The target is a Rieske domain-containing protein from Komagataeibacter: MQSMKQVPSGSRALCTLEAAREAPQRVLCDGRALVVWMVEEDRPGVIDDRCPHGNARLSAGYVLYGRIVCPLHMWTFGPDGCAQAPGGRTEAAGPAPRAYECWVSGGQVWARV

The starting antibody Fv, numbered sequentially along each chain, is: VH: QVQLQESGPGLVKPSETLSLTCTVSGFPVDEALWHWVRQAPGKGLEWLGVIIDGRDTYYNTPFTSRLTISVDTSKNQFSLKLSSVTAADTAVYYCARNFRGAFDHWGQGTLVTVSS VL: EIVLTQSPDFQSVTPKEKVTITCRASQSVWIGFHWYQQKPDQSPKLLIKYASTLESGIPSRFSGSGSGTDFTLTINSLEAEDAATYYCQQIFDGSVTFGQGTKLEIK

A model of the two together, with the target as the first chain:
Amino acid sequence: MQSMKQVPSGSRALCTLEAAREAPQRVLCDGRALVVWMVEEDRPGVIDDRCPHGNARLSAGYVLYGRIVCPLHMWTFGPDGCAQAPGGRTEAAGPAPRAYECWVSGGQVWARV
Amino acid sequence: QVQLQESGPGLVKPSETLSLTCTVSGFPVDEALWHWVRQAPGKGLEWLGVIIDGRDTYYNTPFTSRLTISVDTSKNQFSLKLSSVTAADTAVYYCARNFRGAFDHWGQGTLVTVSS
Amino acid sequence: EIVLTQSPDFQSVTPKEKVTITCRASQSVWIGFHWYQQKPDQSPKLLIKYASTLESGIPSRFSGSGSGTDFTLTINSLEAEDAATYYCQQIFDGSVTFGQGTKLEIK
């Protein structure tokens, strides 16, 4: 009988890799909404699905250069949650959404939530 | 296939409340941003406001005291109420989905006339 | 309070000609900028998103360019069905505004 390795505590499979490659995904995890997208081919990003500048849903946005773009305010967010001002500036932004440790395994995007 | 359809009375008396509902099919109303836009006869498009996640609203400045936008997730609908209307509020009213940053789906529009 | 100013307000055009419509924003909107077509008695239809990305199902004769404050919609070989009013739109910093519209008619 093959033994299966335990997943670390707090690990959740959020969505398929295929879905995340196609578009940002909204995932509810214990009542908390997360957005999942692909930064690069096999490198996901997972942050809270809420733009801190007005609560717009980031999952309703799009991906540009590996960053999620707010559909209402045009702020962008990296996989570390760092915000970048509209117009591609590097100015400090306001509060950042929480970022989560995430990885790809078994055709799915996982995160430690 | 995402479809939006406005419904409500086509005639409203001055000083009363204009009330419209947008019925959404083919997409969950709690997964996008939902806008109301109007167009007075022969005029351009005027943005009224947006509702986000059934809770947070942003209204165009002239409408902040008169406009309420709300969501009913159980019916997959969102609604507009505009109070204290005048003849200047006569327009075609559109609902629209903001998904991915642009208004990619619009209802067919409904004319609301404010007249005694 | 971002104002979008379109030019021209109206243009009478001959089929097969190249048509250019401009839109100027009162401040930078980067690529939070879109174009819509509205034919008589119809809803607006998304043509171009993010300044230059053609929406699915829109003919390739339509193109968009620009970023920041100056944007252009181009129709490379006008067809009779392109007679419509065209609106630019910005969605930047929590507000939404439209240009005043550009009406195209066929000669």
């Amino acid at each position: 009988m093959q033994s299966m390795k335990q997943v670390p505590s707090g690990s959740r499979a959020l969505c398929t890799l295929e879905a995340a490659r196609e578009a940002p995904q909204r995932v509810l995890c214990d009542g908390r909404a997360l957005v999942v997208w692909m930064v690069e081919e096999d490198r996901p990003g997972v942050i809270d699905d809420r733009c801190p500048h007005g609560n717009a849903r980031l999952s309703a946005g799009y991906v540009l250069y590996g960053r999620i773009v707010c559909p209402l305010h045009m702020w962008t967010f990296g996989p570390d949650g760092c915000a970048q001002a509209p117009g591609g500036r590097t100015e400090a932004a306001g509060p950042a959404p929480r970022a989560y440790e995430c990885w790809v395994s078994g055709g799915q995007v996982w995160a430690r939530v | 296939q995402v479809q939006l359809q406005e419904s409500g009375p086509g005639l409203v008396k001055p000083s009363e409340t204009l009330s419209l509902t947008c019925t959404v099919s083919g997409f969950p109303v709690d997964e996008a941003l939902w806008h109301w836009v109007r167009q007075a006869p022969g005029k351009g498009l005027e943005w009224l406001g947006v509702i986000i996640d059934g809770r947070d609203t942003y209204y165009n400045t002239p409408f902040t005291s008169r406009l309420t936008i709300s969501v009913d997730t159980s019916k997959n609908q969102f609604s507009l109420k505009l109070s204290s209307v005048t003849a200047a509020d006569t327009a075609v009213y559109y609902c629209a989905r903001n998904f991915r940053g642009a208004f990619d789906h619009w209802g067919q529009g409904t004319l609301v006339t404010v007249s005694s | 309070e971002i104002v979008l100013t379109q030019s021209p307000d109206f243009q009478s055009v001959t089929p097969k000609e190249k048509v250019t419509i401009t839109c100027r924003a009162s401040q930078s909107v980067w690529i939070g900028f879109h174009w819509y077509q509205q034919k008589p008695d119809q809803s607006p239809k998304l043509l171009i998103k993010y300044a230059s990305t053609l929406e699915s199902g829109i003919p390739s004769r339509f193109s968009g360019s620009g970023s920041g404050t100056d944007f252009t919609l181009t129709i490379n070989s006008l067809e009779a069905e392109d007679a419509a009013t065209y609106y630019c739109q910005q969605i930047f910093d929590g507000s939404v505004t439209f240009g005043q519209g550009t009406k195209l008619e066929i000669k």

All structures and changes in binding described here are predictions, not measurements.

## Trial 1

Heavy-chain Leu33 to Arg and Asn98 to Pro come out far behind the starting template in the prediction. Leu33 rests against target Leu72, and Asn98 grazes target Pro71. The variant cannot be placed reliably, but a charge beside a hydrophobic patch or a proline constraining CDR-H3 could be responsible.

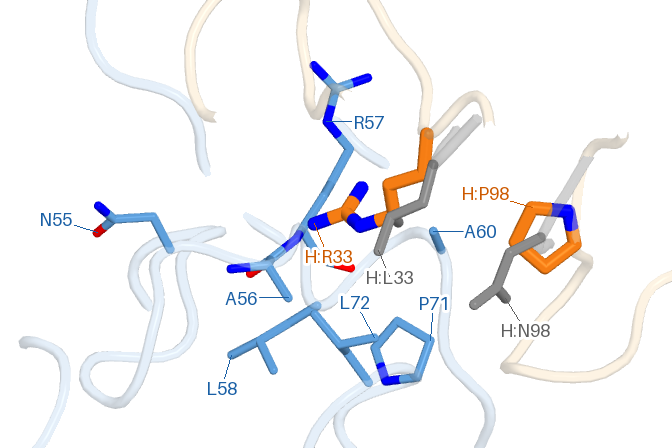
Heavy-chain Leu33 to Arg and Asn98 to Pro, overlaid on the template's pose, with old side chains gray, new ones orange and target residues, including Pro71 and Leu72, blue. These views use one predicted model apiece and draw its polar contacts as dashes; the description keeps to bonds found in a majority of the models.

## Trial 2

With heavy-chain Ala32 to Asn and Ile52 to Met, the modelled interaction gets weaker. Ala32 lies near target Arg57 and Ala60, while Ile52 meets target Ala56. Longer side chains may fit this loop poorly, though no dependable pose shows it.

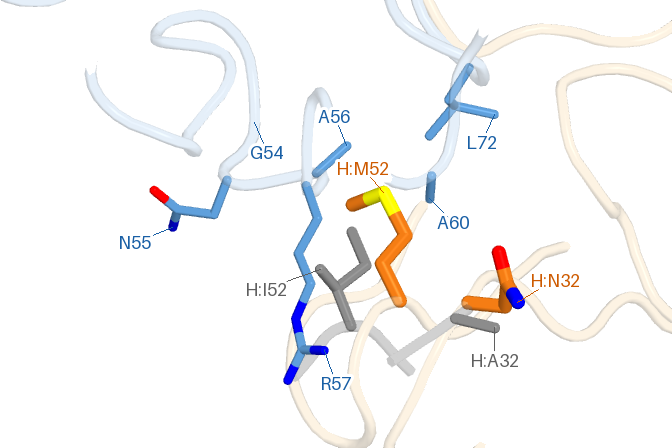
Heavy-chain Ala32 to Asn and Ile52 to Met near target Ala56, Arg57 and Ala60.

## Trial 3

Heavy-chain Leu33 to Phe with light-chain Tyr50 to Phe is predicted to be damaging. The first enlarges the partner of target Leu72; the second removes a hydroxyl beside target Tyr62. The variant's placement is uncertain, and neither replacement can be blamed alone.

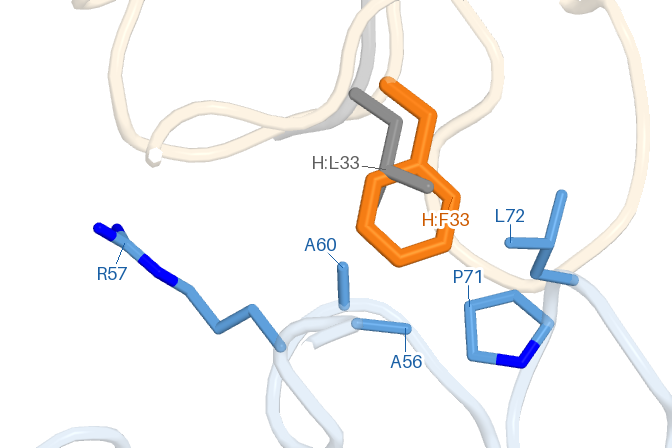
Heavy-chain Leu33 to Phe beside target Pro71 and Leu72.

## Trial 4

Light-chain Phe92 to Val and Gly94 to Ala come out ahead in the prediction, and both enter the template. Ala94 keeps glycine's backbone hydrogen bond to target Leu72 and adds packing against target Leu72 and His73, as if its methyl fills a small gap. Val92 gives up the ring's packing on target Met74 and Pro86, but neighboring Asp93 gains a salt bridge to target Arg89. Together they may seat CDR-L3 better.

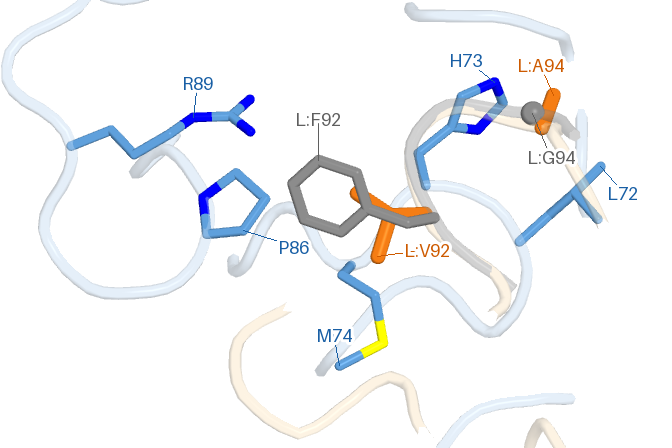
Light-chain Phe92 to Val and Gly94 to Ala with target Leu72, His73, Met74 and Pro86.

## Trial 5

Heavy-chain Asp53 to Glu with light-chain Phe33 to Leu is predicted to be advantageous, and both are carried forward. Glu53 still lies against target Arg57 but loses the salt bridge, while light-chain residue 33 makes no lasting target contact in either form. The benefit may be indirect: light-chain Trp30 now reaches target Tyr65, and heavy-chain Ile52 reaches target Asn55.

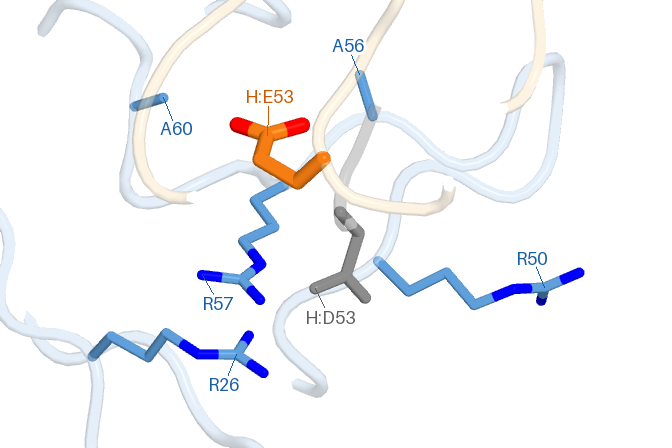
Heavy-chain Asp53 to Glu beside target Ala56 and Arg57.

## Trial 6

Light-chain Lys49 to Trp and Thr53 to Trp weaken the modelled interaction. Lys49, a framework residue, packs against target Tyr62, which Thr53 also brushes. Trp49 loses that contact and Trp53 only skims target Leu64, so the large rings apparently offer little in return.

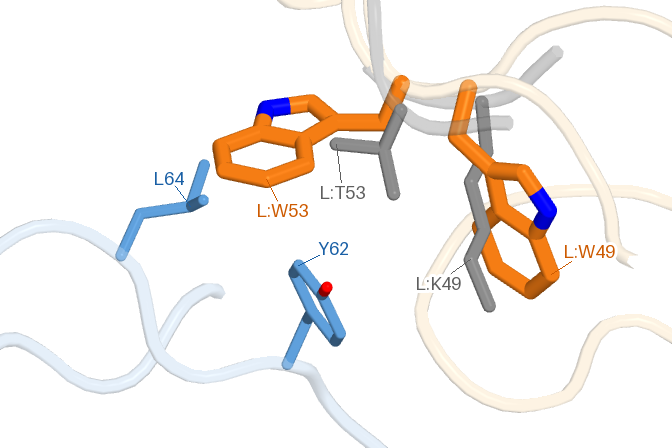
Light-chain Lys49 to Trp and Thr53 to Trp near target Tyr62 and Leu64.

## Trial 7

Heavy-chain Arg100 to Asp with light-chain Tyr50 to Val falls far behind in the prediction, with no convincing bound arrangement. In the template, Arg100 hydrogen-bonds to the target backbone at Ser59, Ala60 and Gly61, and Tyr50 covers target Tyr62, Leu64 and Met74. Aspartate lacks arginine's reach and side-chain hydrogen-bond donors, a plausible cause, although valine may contribute.

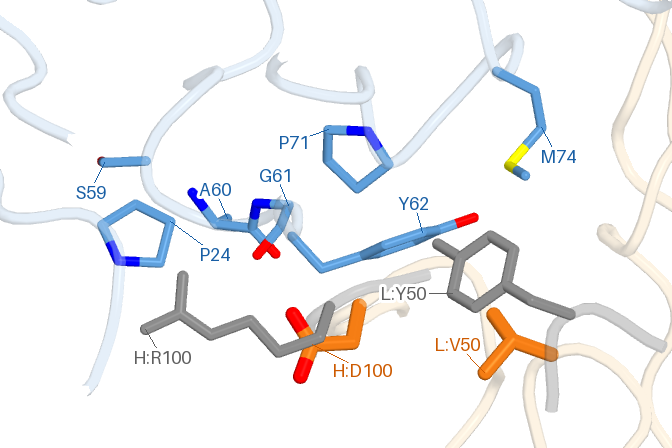
Heavy-chain Arg100 to Asp and light-chain Tyr50 to Val with target Ser59 through Tyr62.

## Trial 8

After heavy-chain Leu33 to Phe and Phe99 to Gly, the modelled interaction gets weaker. Phe33 retains target Pro71 and Leu72 and extends to target Ala56 and Ala60. However, Gly99 loses a glancing contact with target Ala60, and heavy-chain Arg100 loses its backbone hydrogen bond there. The new ring may crowd CDR-H3, or glycine may loosen it.

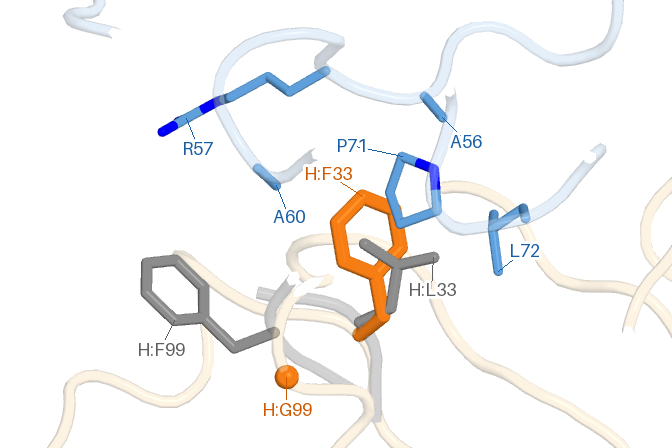
Heavy-chain Leu33 to Phe and Phe99 to Gly around target Ala56, Ala60 and Leu72.

## Trial 9

Heavy-chain Arg100 to Glu with light-chain Val92 to Phe is predicted to be severely damaging. No reliable pose emerges. Glutamate, though longer than aspartate, still cannot donate hydrogen bonds to the carbonyls of target Ser59 and Gly61. In this template Val92 already packs against target Met74 and Pro86, so the ring may be unnecessary bulk.

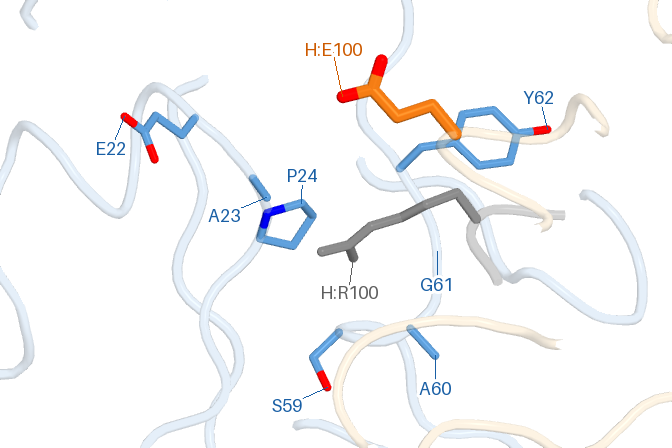
Heavy-chain Arg100 to Glu near target Ser59, Ala60 and Gly61.

## Trial 10

With light-chain Ile31 to Leu and Tyr50 to Pro, the modelled interaction gets stronger, and this variant becomes the template. Leu31 keeps target Leu64 and adds target Tyr65. Pro50 retains only target Tyr62, but light-chain Ala51 now meets target Leu64. Compact hydrophobic residues may let the light chain settle against this strand. Evidently Tyr50 is dispensable here, which points suspicion in trial 7 toward the lost arginine.

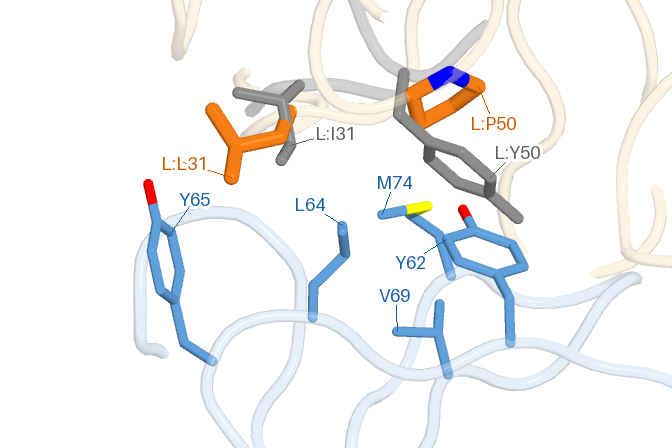
Light-chain Ile31 to Leu and Tyr50 to Pro with target Tyr62, Leu64 and Tyr65.

## Trial 11

Heavy-chain Glu53 to Asp and light-chain Val92 to Phe, both restoring starting residues, come out behind in the prediction. Asp53 recovers the salt bridge to target Arg57, and Phe92 contacts target Met74 and Pro86 as valine does. Yet light-chain Trp30 loses target Met74, and light-chain Asp93 loses its backbone hydrogen bond to target His73. The ring may be displacing its neighbors.

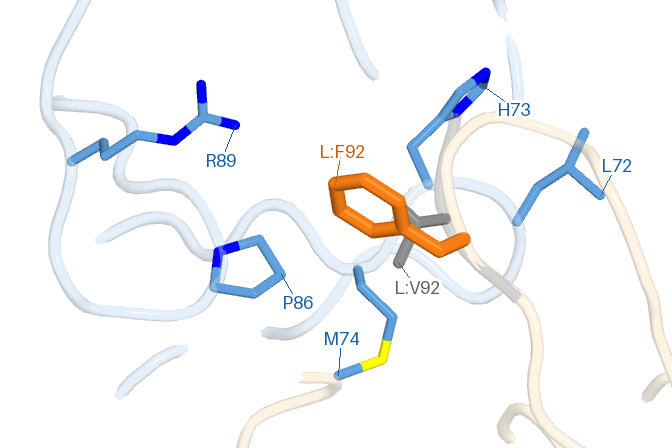
Light-chain Val92 to Phe beside target His73, Met74 and Pro86.

## Trial 12

Heavy-chain Gly101 to Trp with light-chain Val92 to Leu makes the modelled interaction much weaker. Where glycine hardly meets the target, Trp101 packs against target Tyr62, Val69 and Met74. Its neighbor Arg100, however, loses the hydrogen bonds to target Ser59 and Gly61, and Leu92 lets go of target Pro86. The added packing seems a poor exchange.

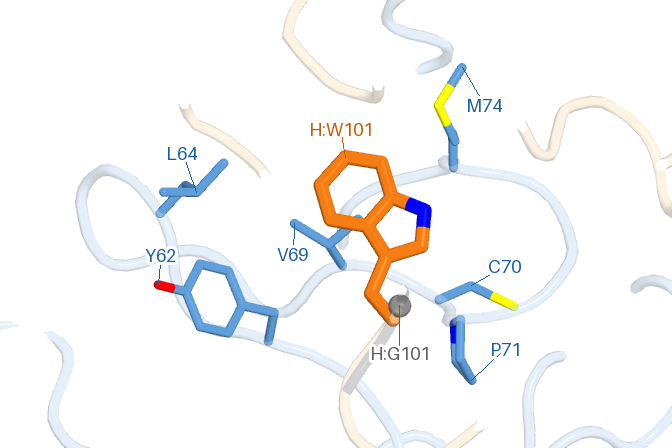
Heavy-chain Gly101 to Trp among target Tyr62, Val69 and Met74.

## Trial 13

Heavy-chain Val50 to Tyr and light-chain Leu31 to Met are together predicted to be highly damaging. The new tyrosine keeps valine's contact with target Leu72, but heavy-chain Tyr58 loses its own, suggesting crowding. Met31 leaves target Leu64 and only grazes target Tyr65, which light-chain Trp30 also loses. Packing thus thins at both hydrophobic patches.

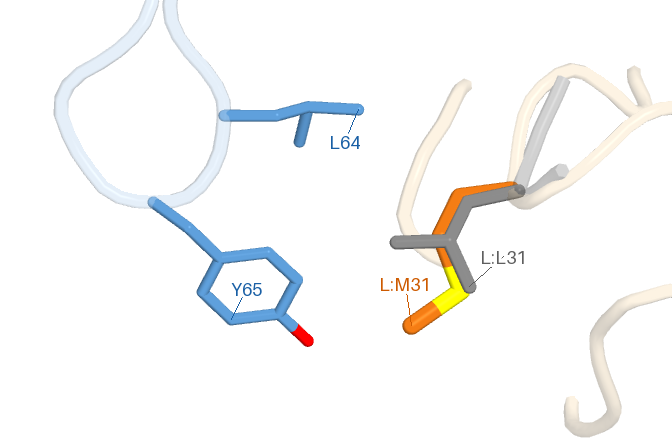
Light-chain Leu31 to Met beside target Leu64 and Tyr65.

## Trial 14

Heavy-chain Asp56 to Ser with light-chain Ser28 to Tyr comes out behind in the prediction. Ser56 keeps neither aspartate's hydrogen bond nor its packing with target Asn55. Tyr28 turns a faint contact with target Pro86 and Gly87 into real packing, apparently too little to compensate.

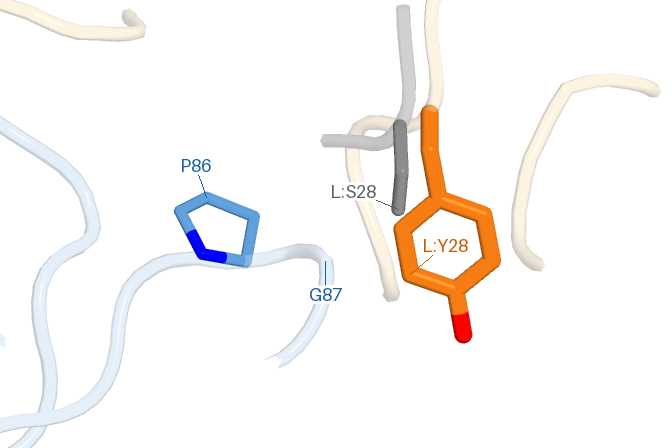
Light-chain Ser28 to Tyr beside target Pro86 and Gly87.

## Trial 15

With heavy-chain Arg100 to Gln and light-chain Ser28 to Asp, the modelled interaction weakens. Gln100 preserves the main-chain hydrogen bond with target Ala60 but loses those to target Ser59 and Gly61, while Asp28 merely brushes target Gly87. The setback is smaller than with acids at heavy-chain position 100, suggesting a neutral residue is less disruptive, though the accompanying replacements differ.

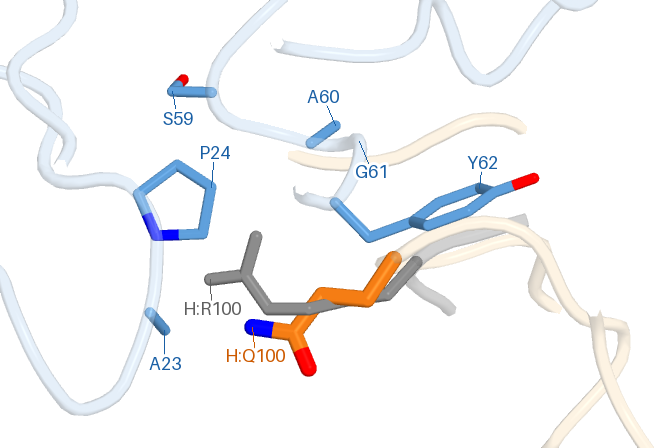
Heavy-chain Arg100 to Gln with target Ser59, Ala60 and Gly61.

## Trial 16

Heavy-chain Glu53 to Asp and Gly101 to His land far behind in the prediction. Asp53 again forms the salt bridge to target Arg57. His101 packs against target Tyr62, Pro71 and Met74 and hydrogen-bonds to that proline's backbone. Meanwhile light-chain Asp93 loses its hydrogen bonds to target His73 and Trp75. As with tryptophan, bulk here seems to disturb bonding elsewhere.

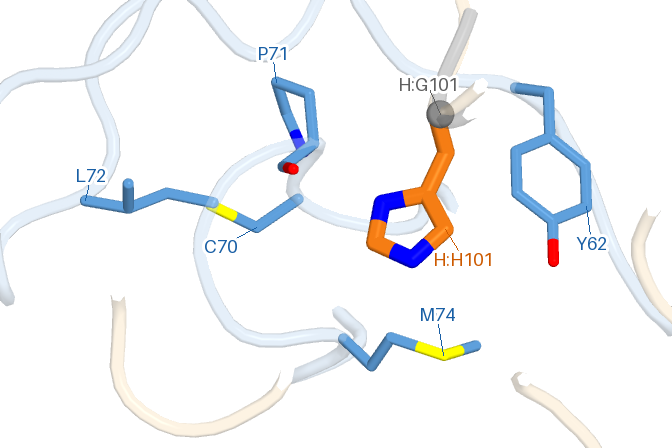
Heavy-chain Gly101 to His among target Tyr62, Pro71 and Met74.

## Trial 17

Heavy-chain His35 to Phe with light-chain Val29 to Met is predicted to be very damaging. Phe35 loses a marginal contact with target Leu72, and Met29, like valine, only skirts target Met74 and Pro86. These contacts explain little. Light-chain Trp30 does lose target Leu64 and Met74, so altered packing within the antibody may shift CDR-L1.

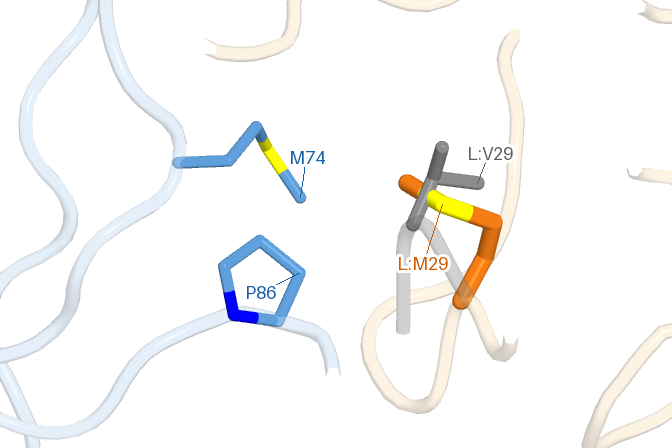
Light-chain Val29 to Met near target Met74 and Pro86.

## The final template

The best design is the variant from trial 10, far ahead of the start in the prediction, with an interface modelled at moderate confidence. It carries heavy-chain Glu53 and light-chain Leu31, Leu33, Pro50, Val92 and Ala94.

Its sequence is: VH: QVQLQESGPGLVKPSETLSLTCTVSGFPVDEALWHWVRQAPGKGLEWLGVIIEGRDTYYNTPFTSRLTISVDTSKNQFSLKLSSVTAADTAVYYCARNFRGAFDHWGQGTLVTVSS VL: EIVLTQSPDFQSVTPKEKVTITCRASQSVWLGLHWYQQKPDQSPKLLIKPASTLESGIPSRFSGSGSGTDFTLTINSLEAEDAATYYCQQIVDASVTFGQGTKLEIK

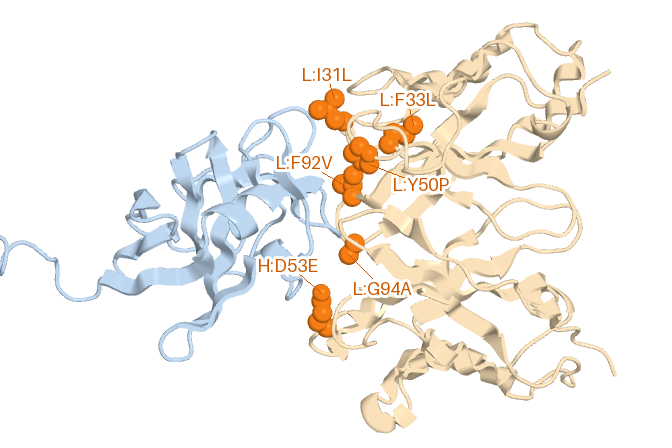
The final complex, with the target pale blue, the binder pale orange and side chains that differ from the start as orange spheres.

## What this target wants

Because replacements come in pairs, preferences at single positions remain inferences. The predictions favor modest aliphatic side chains around target Leu72: heavy-chain Leu33 and Val50, and light-chain Ile91 and Ala94. Along target Tyr62, Leu64 and Tyr65, they favor light-chain Trp30 supported by compact Leu31, Pro50 and Ala51, with Val92 covering target Met74 and Pro86.

The favored polar anchors are heavy-chain Arg100 for the target backbone from Ser59 to Gly61, heavy-chain Asp56 for target Asn55, and light-chain Asp93 for target His73 and Trp75. At heavy-chain position 53, the leading designs carry glutamate packed against target Arg57, without needing a salt bridge.

The predictions argue against acids at heavy-chain position 100, bulk in place of heavy-chain Gly101, and larger residues at heavy-chain positions 33 and 50 or light-chain position 92. A bigger side chain often gains contacts of its own while its neighbors lose theirs, so each replacement is best judged across the whole modelled interface.